The target is a bacterial Elp3/MiaA/NifB-like radical SAM core domain-containing protein.

Target sequence: MLAREGWQLCRQHFGPEIYFSYPTQTQAVSVTGSHCELNCAHCSGYYLKGMKPLQALKEGAVKAGSLLISGGCTKEGRVPVADYIDQIQKLKHNRRYNIHVGLVDDADIEKIAAVADKVSFDFIGDSSTIREVLGLDRTVEEYAACYKRLKESCQVVPHICIGLHGGEIRGEYQAIKLLQELGATAVTFIVFTPTKGTPLANCKPPSLQEVIAVLVAARKAFTAIPLQLGCMRPGGRYRQELDLWAVRSGINGIVNPVPAAVRMAGQLGLNSKRREECCVL

Starting binder sequence: MKFIKFDFSDKDLTDDEFDDLFDEIMDQIQYYIYNAEDKEEKKYYFEVLEQYMELFDEYLEKKEQ

The two are predicted to dock like this:
């Protein structure tokens, strides 16, 4: 089976550790509050609801050991973190920063690199997905170029959303190929989650078989770098099965895992390690 | 505000009813995490999240019997 091949590759190239992250020590912060100019078909600003607005953070009020900093996109696909860099820097102290960006230019990258410990970057490998889901007149080549420039100045972890095109597999394999060619040192996978109030609310997530095939292909392309399953993935029975298969497929870490997956890791001889910050950090 | 525990262990849920309940409970917990005033309150609601993930797992195991 495909999962067994991923498992075997992981055992050949990694120690017995698997990482389970429960980000109790990370505060998600949006520099734009709930505002997003892009109105992506999969999101429509929904995920900003789970982030504290930067403007609502008072001096001395932030107690978390790390921040996940992002925001809504401009019409050009830019997350305007650099416009708020002075405010962000004042909050840093001894905290670690994961800054989740969109398509940014060199001036932005310079500012971000000065404060970020890690940068998260959504990598999209299909032009129709960029246009139809994100509403952007941008290209896969521009995503690759942006990732390359970020990598030159920052420790960047690319993110691939499996099924981003309304539950369909479109650019995920191309994203893996390009990131391998560009020398990625870690990859985080998330899974399209149909979200109420968005144009894609009535789509189905990709089948578990399609997701596992992508994860195994990633394991084969990235034999010796860590692969993680991130926080955004469907709930219910889907999540229960996905997390079990991720362990079986040789994934190195899972955020907010279902308990059955933690038990299975132990039954398979893995040594579970708990983390309390964002998995990228 | 304190999260009120839902006891669904005795319910005979359809697959769709289970998925809907999962999503409803997760949405409520996310609301409390987002509105947590400090680190200790946020940690409490993550512990609630872990407890519910365990209850869902136990429910599914019993249903297999």
């Amino acid at each position: 089976m495909l999962a067994r091949e991923g498992w075997q590759l992981c055992r050949q190239h990694f120690g017995p550790e698997i990482y389970f992250s429960y980000p109790t020590q990370t505060q998600a912060v949006s520099v734009t509050g709930s505002h997003c100019e892009l109105n992506c078909a999969h999101c429509s600003g929904y995920y900003l609801k789970g982030m504290k607005p930067l403007q609502a953070l008072k001096e001395g009020a932030v107690k978390a050991g790390s921040l996940l900093i992002s925001g809504g996109c401009t019409k050009e696909g830019r997350v305007p973190v650099a416009d708020y860099i002075d405010q962000i820097q004042k909050l840093k102290h001894n905290r670690r920063y994961n800054i989740h960006v969109g398509l940014v230019d060199d001036a932005d990258i310079e500012k971000i690199a000065a404060v970020a410990d890690k940068v998260s970057f959504d990598f999209i490998g299909d032009s129709s997905t960029i246009r139809e889901v994100l509403g952007l007149d941008r290209t896969v080549e521009e995503y690759a170029a942006c990732y390359k420039r970020l990598k030159e100045s920052c420790q960047v972890v690319p993110h691939i959303c499996i099924g981003l095109h309304g539950g369909e597999i479109r650019g995920e394999y191309q994203a893996i190929k390009l990131l391998q060619e560009l020398g990625a040192t870690a990859v985080t996978f998330i899974v399209f989650t149909p979200t109420k109030g968005t144009p894609l609310a009535n789509c189905k997530p990709p089948s578990l078989q399609e997701v596992i095939a992508v994860l195994v292909a990633a394991r084969k392309a990235f034999t010796a770098i860590p692969l993680q399953l991130g926080c955004m993935r469907p709930g219910g029975r889907y999540r229960q099965e996905l997390d079990l298969w991720a362990v079986r497929s040789g994934i190195n870490g899972i955020v907010n895992p279902v308990p059955a997956a933690v038990r299975m890791a132990g039954q398979l001889g893995l040594n579970s390690k708990r983390r309390e910050e964002c998995c990228v950090l | 505000m304190k999260f009120i525990k839902f006891d669904f262990s005795d319910k005979d849920l359809t697959d769709d009813e289970f998925d809907d309940l999962f999503d409803e409970i997760m949405d409520q917990i996310q609301y409390y995490i987002y509105n947590a005033e400090d680190k200790e309150e946020k940690k409490y609601y993550f512990e609630v999240l872990e407890q519910y993930m365990e209850l869902f797992d136990e429910y599914l195991e019993k249903k297999e019997q």

All structures and outcomes here are predictions from a structural model, and none has been verified by measurement.

## Design 1: Glu37→Asp

A substitution is made in a binder loop: Glu37→Asp. The predicted outcome for binding is essentially no change. The side chain shortens but keeps its charge. Neither version settles reliably on the target, and the starting binder remains the running best.

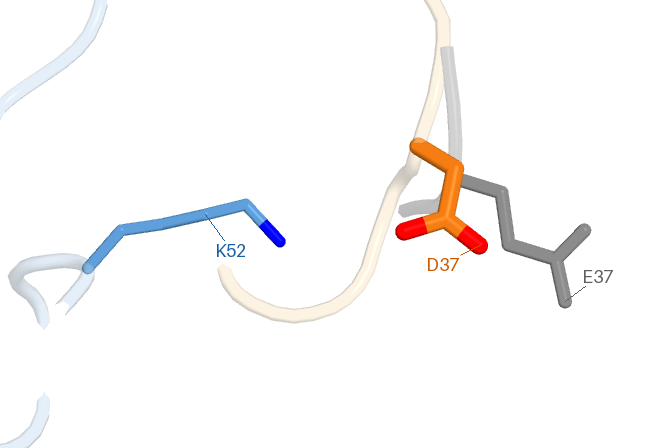
Binder Glu37→Asp near target Lys52, with the old side chain gray, the new one orange and target residues blue. Only one of the repeated predictions is pictured each time, with dashes for its possible hydrogen bonds; some don't hold up in repeat predictions, and the text doesn't count them.

## Design 2: Asp27→Tyr and Lys39→Glu

This binder carries Asp27→Tyr in helix 1 and Lys39→Glu in helix 2, and it is predicted to underperform the running best. One substitution replaces an acid with a ring, and the other reverses a charge. Without a dependable placement, contacts cannot explain the decline. Neither is kept.

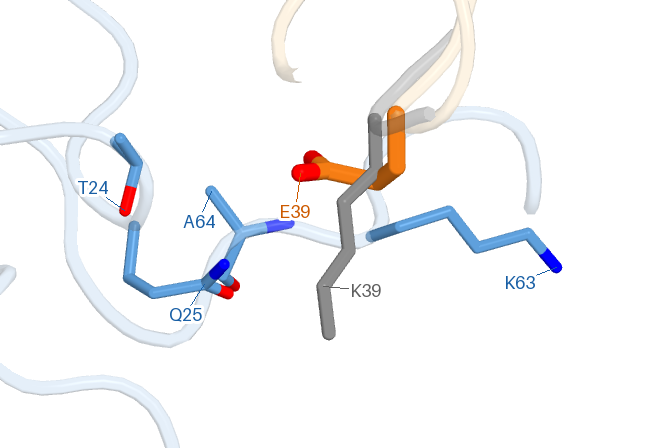
Binder Lys39→Glu beside target Thr24, Gln25, Lys63 and Ala64.

## Design 3: Phe46→Glu

In silico, Phe46→Glu should lower affinity for the target. Binder helix 2 trades a nonpolar ring for a charge, possibly losing a packing surface, but both placements are too uncertain to tell. Phe46 stays.

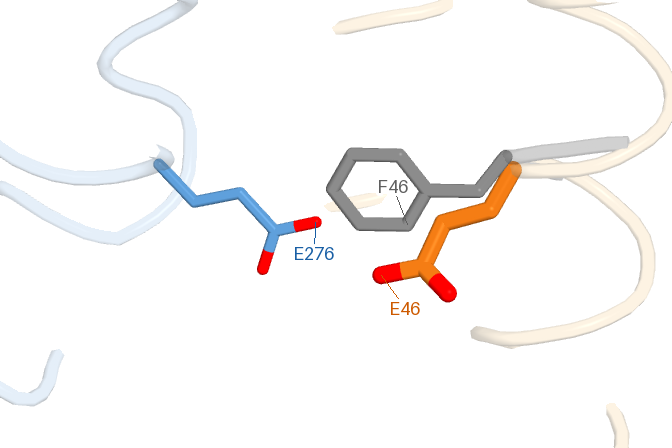
Binder Phe46→Glu near target Glu276, with the old binder laid onto the new pose.

## Design 4: Tyr34→Asn and Lys42→Arg

The binder with Tyr34→Asn and Lys42→Arg is expected to bind more avidly than the running best. A well-defined complex now appears. In binder helix 1, Asn34 lies against target Gly50 and hydrogen-bonds to its backbone, while its own backbone bonds to target Gln27. In helix 2, Arg42 rests on target Thr24 and hydrogen-bonds to Gln27 and the backbones of Thr24 and Lys63.

Arginine's branched tip can reach several acceptors at once, and a small amide can approach glycine closely. Either may contribute, and both are carried forward.

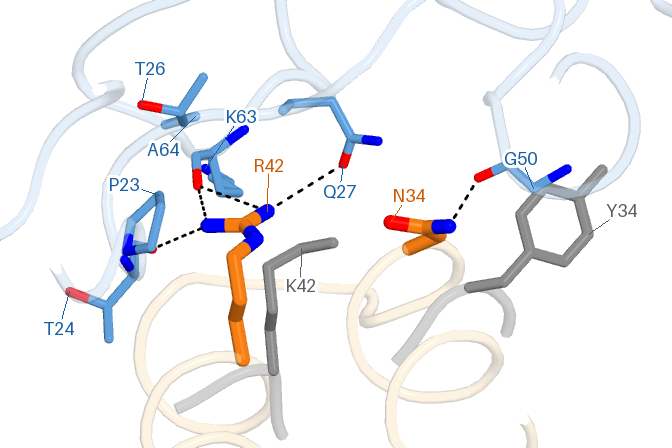
Binder Lys42→Arg and Tyr34→Asn with target Pro23, Thr24, Thr26, Gln27, Gly50, Lys63 and Ala64.

## Design 5: Asp15→Leu

Next comes Asp15→Leu, in binder helix 1. The computed outcome for binding is about the same. Leucine retains the packing against target Arg237 but cannot form aspartate's salt bridge. Binder Asp16 takes over that pairing, which may compensate, while binder Glu61 loses its bridge to target Arg263. The running best is unchanged.

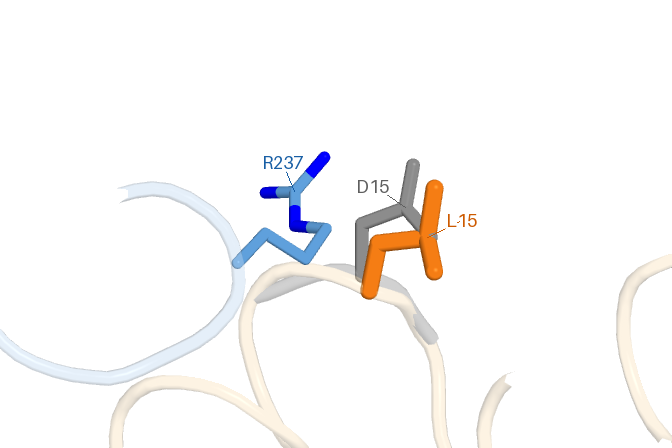
Binder Asp15→Leu beside target Arg237.

## Design 6: Asp19→Glu, Asn34→Met and Ala36→Met

With Asp19→Glu, Asn34→Met and Ala36→Met, the binder falls far below the running best in predicted binding. It no longer docks convincingly. Previously, binder Asp19 formed a salt bridge and a hydrogen bond with target Arg237, Asn34 bonded to the target's Gly50 backbone, and loop residue Ala36 only grazed target Gln27 and Lys52. All three side chains grow and may no longer fit, but their effects cannot be separated. All are discarded.

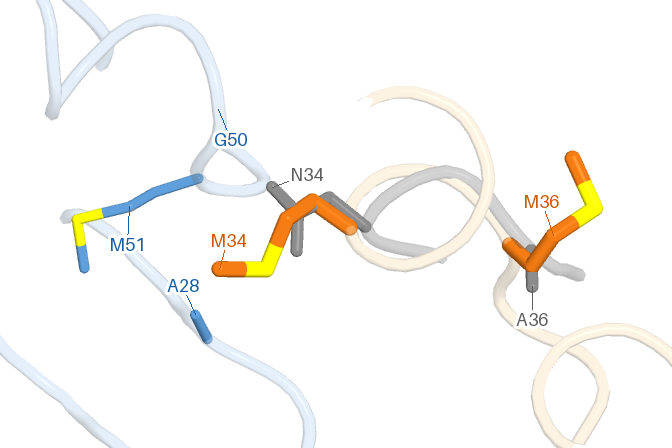
Binder Asn34→Met and Ala36→Met with target Ala28, Gly50 and Met51.

## Design 7: Met53→Trp

According to the model, Met53→Trp should sharply lower affinity. In binder helix 2, methionine nestles against target Arg239 and Pro259; with tryptophan, no reliable complex forms. A flexible chain probably fits where a broad, rigid ring cannot. Met53 stays.

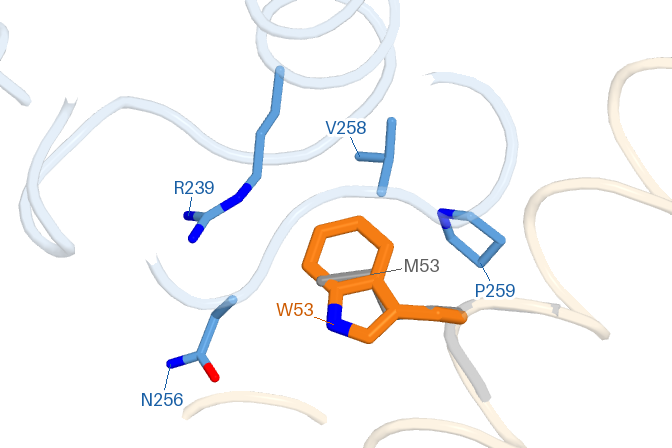
Binder Met53→Trp among target Arg239, Asn256, Val258 and Pro259.

## Design 8: Leu60→Arg

The binder with Leu60→Arg is predicted to bind far more avidly than the running best. Leucine, late in helix 2, simply leans on target Gln240. Arginine hydrogen-bonds to that residue, forms a salt bridge with target Glu241 and lies along target Arg237. Its reach and charge appear to suit this polar patch.

Binder Phe18 also gains packing on target Gln240, and binder Asp19 on target Gly236 and Arg237, although binder Met53 leaves target Arg239. This becomes the running best.

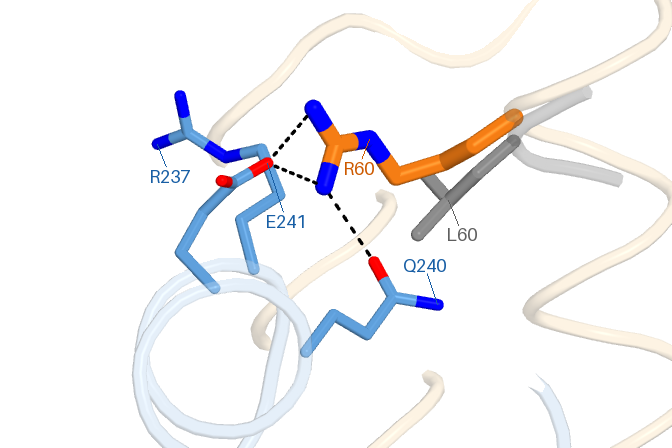
Binder Leu60→Arg with target Arg237, Gln240 and Glu241.

## Design 9: Glu37→Ala and Asp38→Asn

The binder's loop receives Glu37→Ala and Asp38→Asn. The predicted outcome for binding is a decline. As before, position 37 brushes target Lys63 and position 38 rests against it. Removing negative charge may weaken attraction to that lysine. Farther away, binder Asp19 loses contact with target Gly236, and binder Phe46 with target Asn256. The pair is dropped.

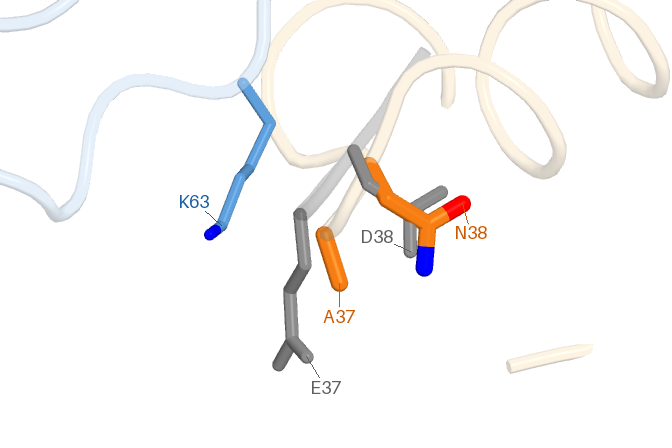
Binder Asp38→Asn and Glu37→Ala near target Lys63.

## Design 10: Asn34→Gln

Here the binder carries Asn34→Gln, and in the model it badly underperforms the running best. Glutamine still touches target Gly50 but loses the hydrogen bond to its backbone. The extra methylene probably misplaces the amide. A need for compactness would also fit the poorer designs containing tyrosine or methionine here. Asn34 stays.

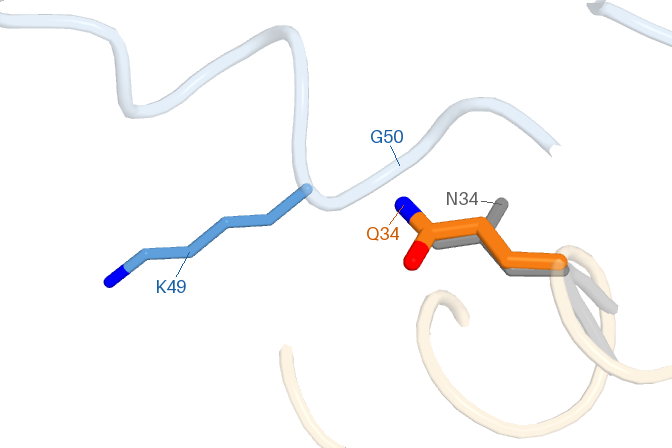
Binder Asn34→Gln beside target Lys49 and Gly50.

## Design 11: Glu50→Asp

In silico, Glu50→Asp should greatly reduce affinity. From binder helix 2, glutamate packs against target Tyr22 and forms a salt bridge with target Arg274. With aspartate, the placement becomes uncertain. The charge is the same, so shorter reach is a likely cause. Glu50 is retained.

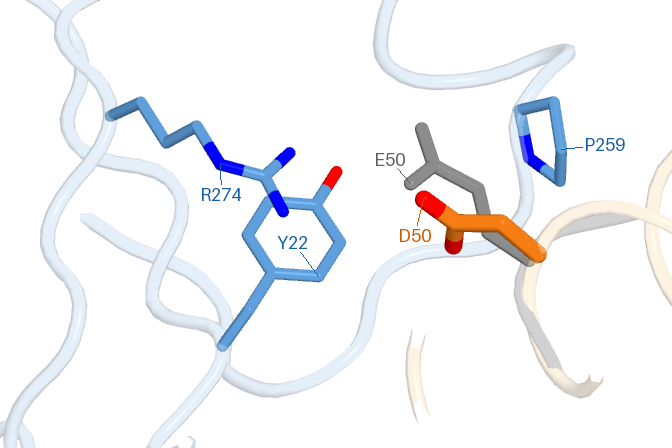
Binder Glu50→Asp with target Tyr22, Pro259 and Arg274.

## Design 12: Lys39→Pro

The binder with Lys39→Pro is expected to bind more avidly than the running best. Lysine contacts target Gln25 and makes a backbone-to-backbone hydrogen bond with target Lys63. Proline loses that bond but packs against both residues. Binder Arg42 also loses its bond to the Lys63 backbone.

Position 39 begins helix 2, where proline is often well tolerated. Its rigidity and close packing may outweigh the lost bonds. Pro39 is carried forward.

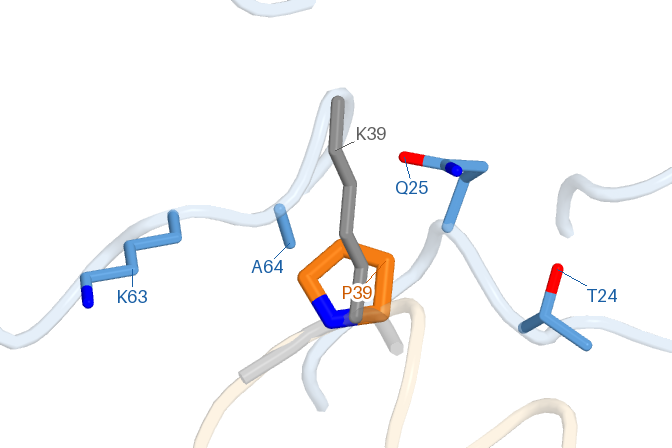
Binder Lys39→Pro with target Thr24, Gln25, Lys63 and Ala64.

## Design 13: Phe22→Trp, Phe46→Tyr and Asp57→Glu

The binder now receives Phe22→Trp, Phe46→Tyr and Asp57→Glu. The predicted outcome for binding is an improvement. In helix 1, Trp22 keeps phenylalanine's contacts with target Gly235, Gly236 and Arg239, and its larger ring also reaches Gln240. Binder Tyr46 remains against target Pro23, Thr24 and Asn256 but leaves Tyr22.

Binder Glu57 preserves the salt bridge to target Arg263 and the packing and backbone hydrogen bond at Ala260, trading a bond to Gln240 for packing on Pro259. Target Gly236 gains binder Phe18 and loses binder Asp19, while binder Met53 leaves target Pro257. Broader packing may explain the gain, though no substitution can be credited alone. All three are kept.

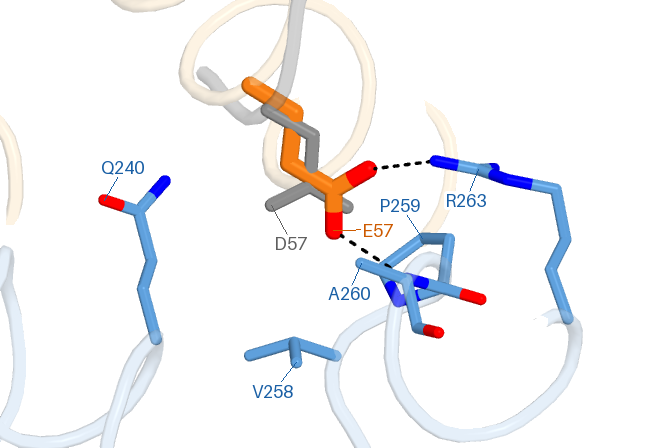
Binder Asp57→Glu with target Gln240, Val258, Pro259, Ala260 and Arg263.

## Design 14: Asp19→Ser and Glu54→Arg

Carrying Asp19→Ser and Glu54→Arg, the binder is predicted to underperform the running best. Serine loses aspartate's salt bridge, hydrogen bond and packing with target Arg237, and binder Asp15 stops packing there too. In binder helix 2, Glu54 touches target Pro259 and pairs with Arg263; arginine instead brings like charges together. Either change could be costly, and neither is kept.

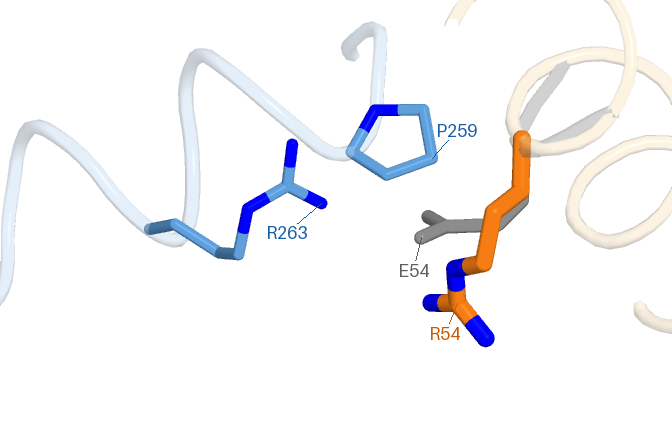
Binder Glu54→Arg near target Pro259 and Arg263.

## What the predictions favor

Design 13 is the best overall, with a confidently modelled interface and far better predicted binding than the start. It carries Phe22→Trp, Tyr34→Asn, Lys39→Pro, Lys42→Arg, Phe46→Tyr, Asp57→Glu and Leu60→Arg.

Final binder sequence: MKFIKFDFSDKDLTDDEFDDLWDEIMDQIQYYINNAEDPEERKYYYEVLEQYMELFEEYREKKEQ

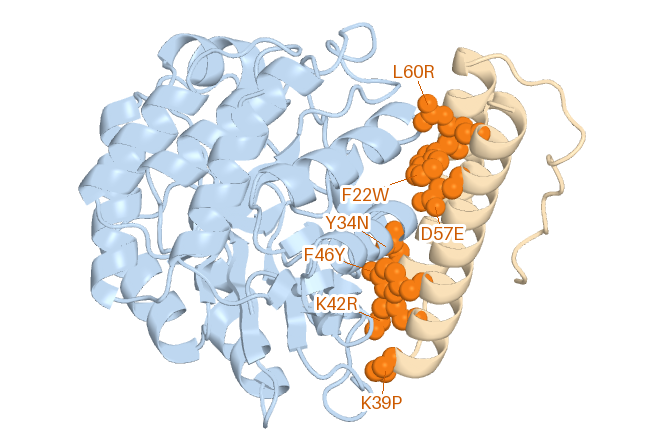
The final complex, with the target pale blue, the binder pale orange and side chains that differ from the start as orange spheres.

The predictions favor acids facing the target's arginines: binder Asp19 and the more replaceable Asp15 at Arg237, Glu50 at Arg274, and Glu54 and Glu57 at Arg263. They favor binder Arg60 beside target Gln240 and Glu241, and binder Arg42 beside target Thr24 and Gln27.

For packing, they favor aromatic binder residues 18 and 22 near target Gly236 and Gln240, an aromatic at 46 against target Pro23, and flexible Met53 against target Val258 and Pro259. Compact binder Asn34 suits target Gly50, and binder Pro39 suits target Gln25 and Lys63.

The model argues against enlarging binder residues 34 or 53 and against shortening Glu50. Less certainly, since these changes came in pairs, it disfavors removing the acids at 19, 37 and 38 or placing a positive charge at 54.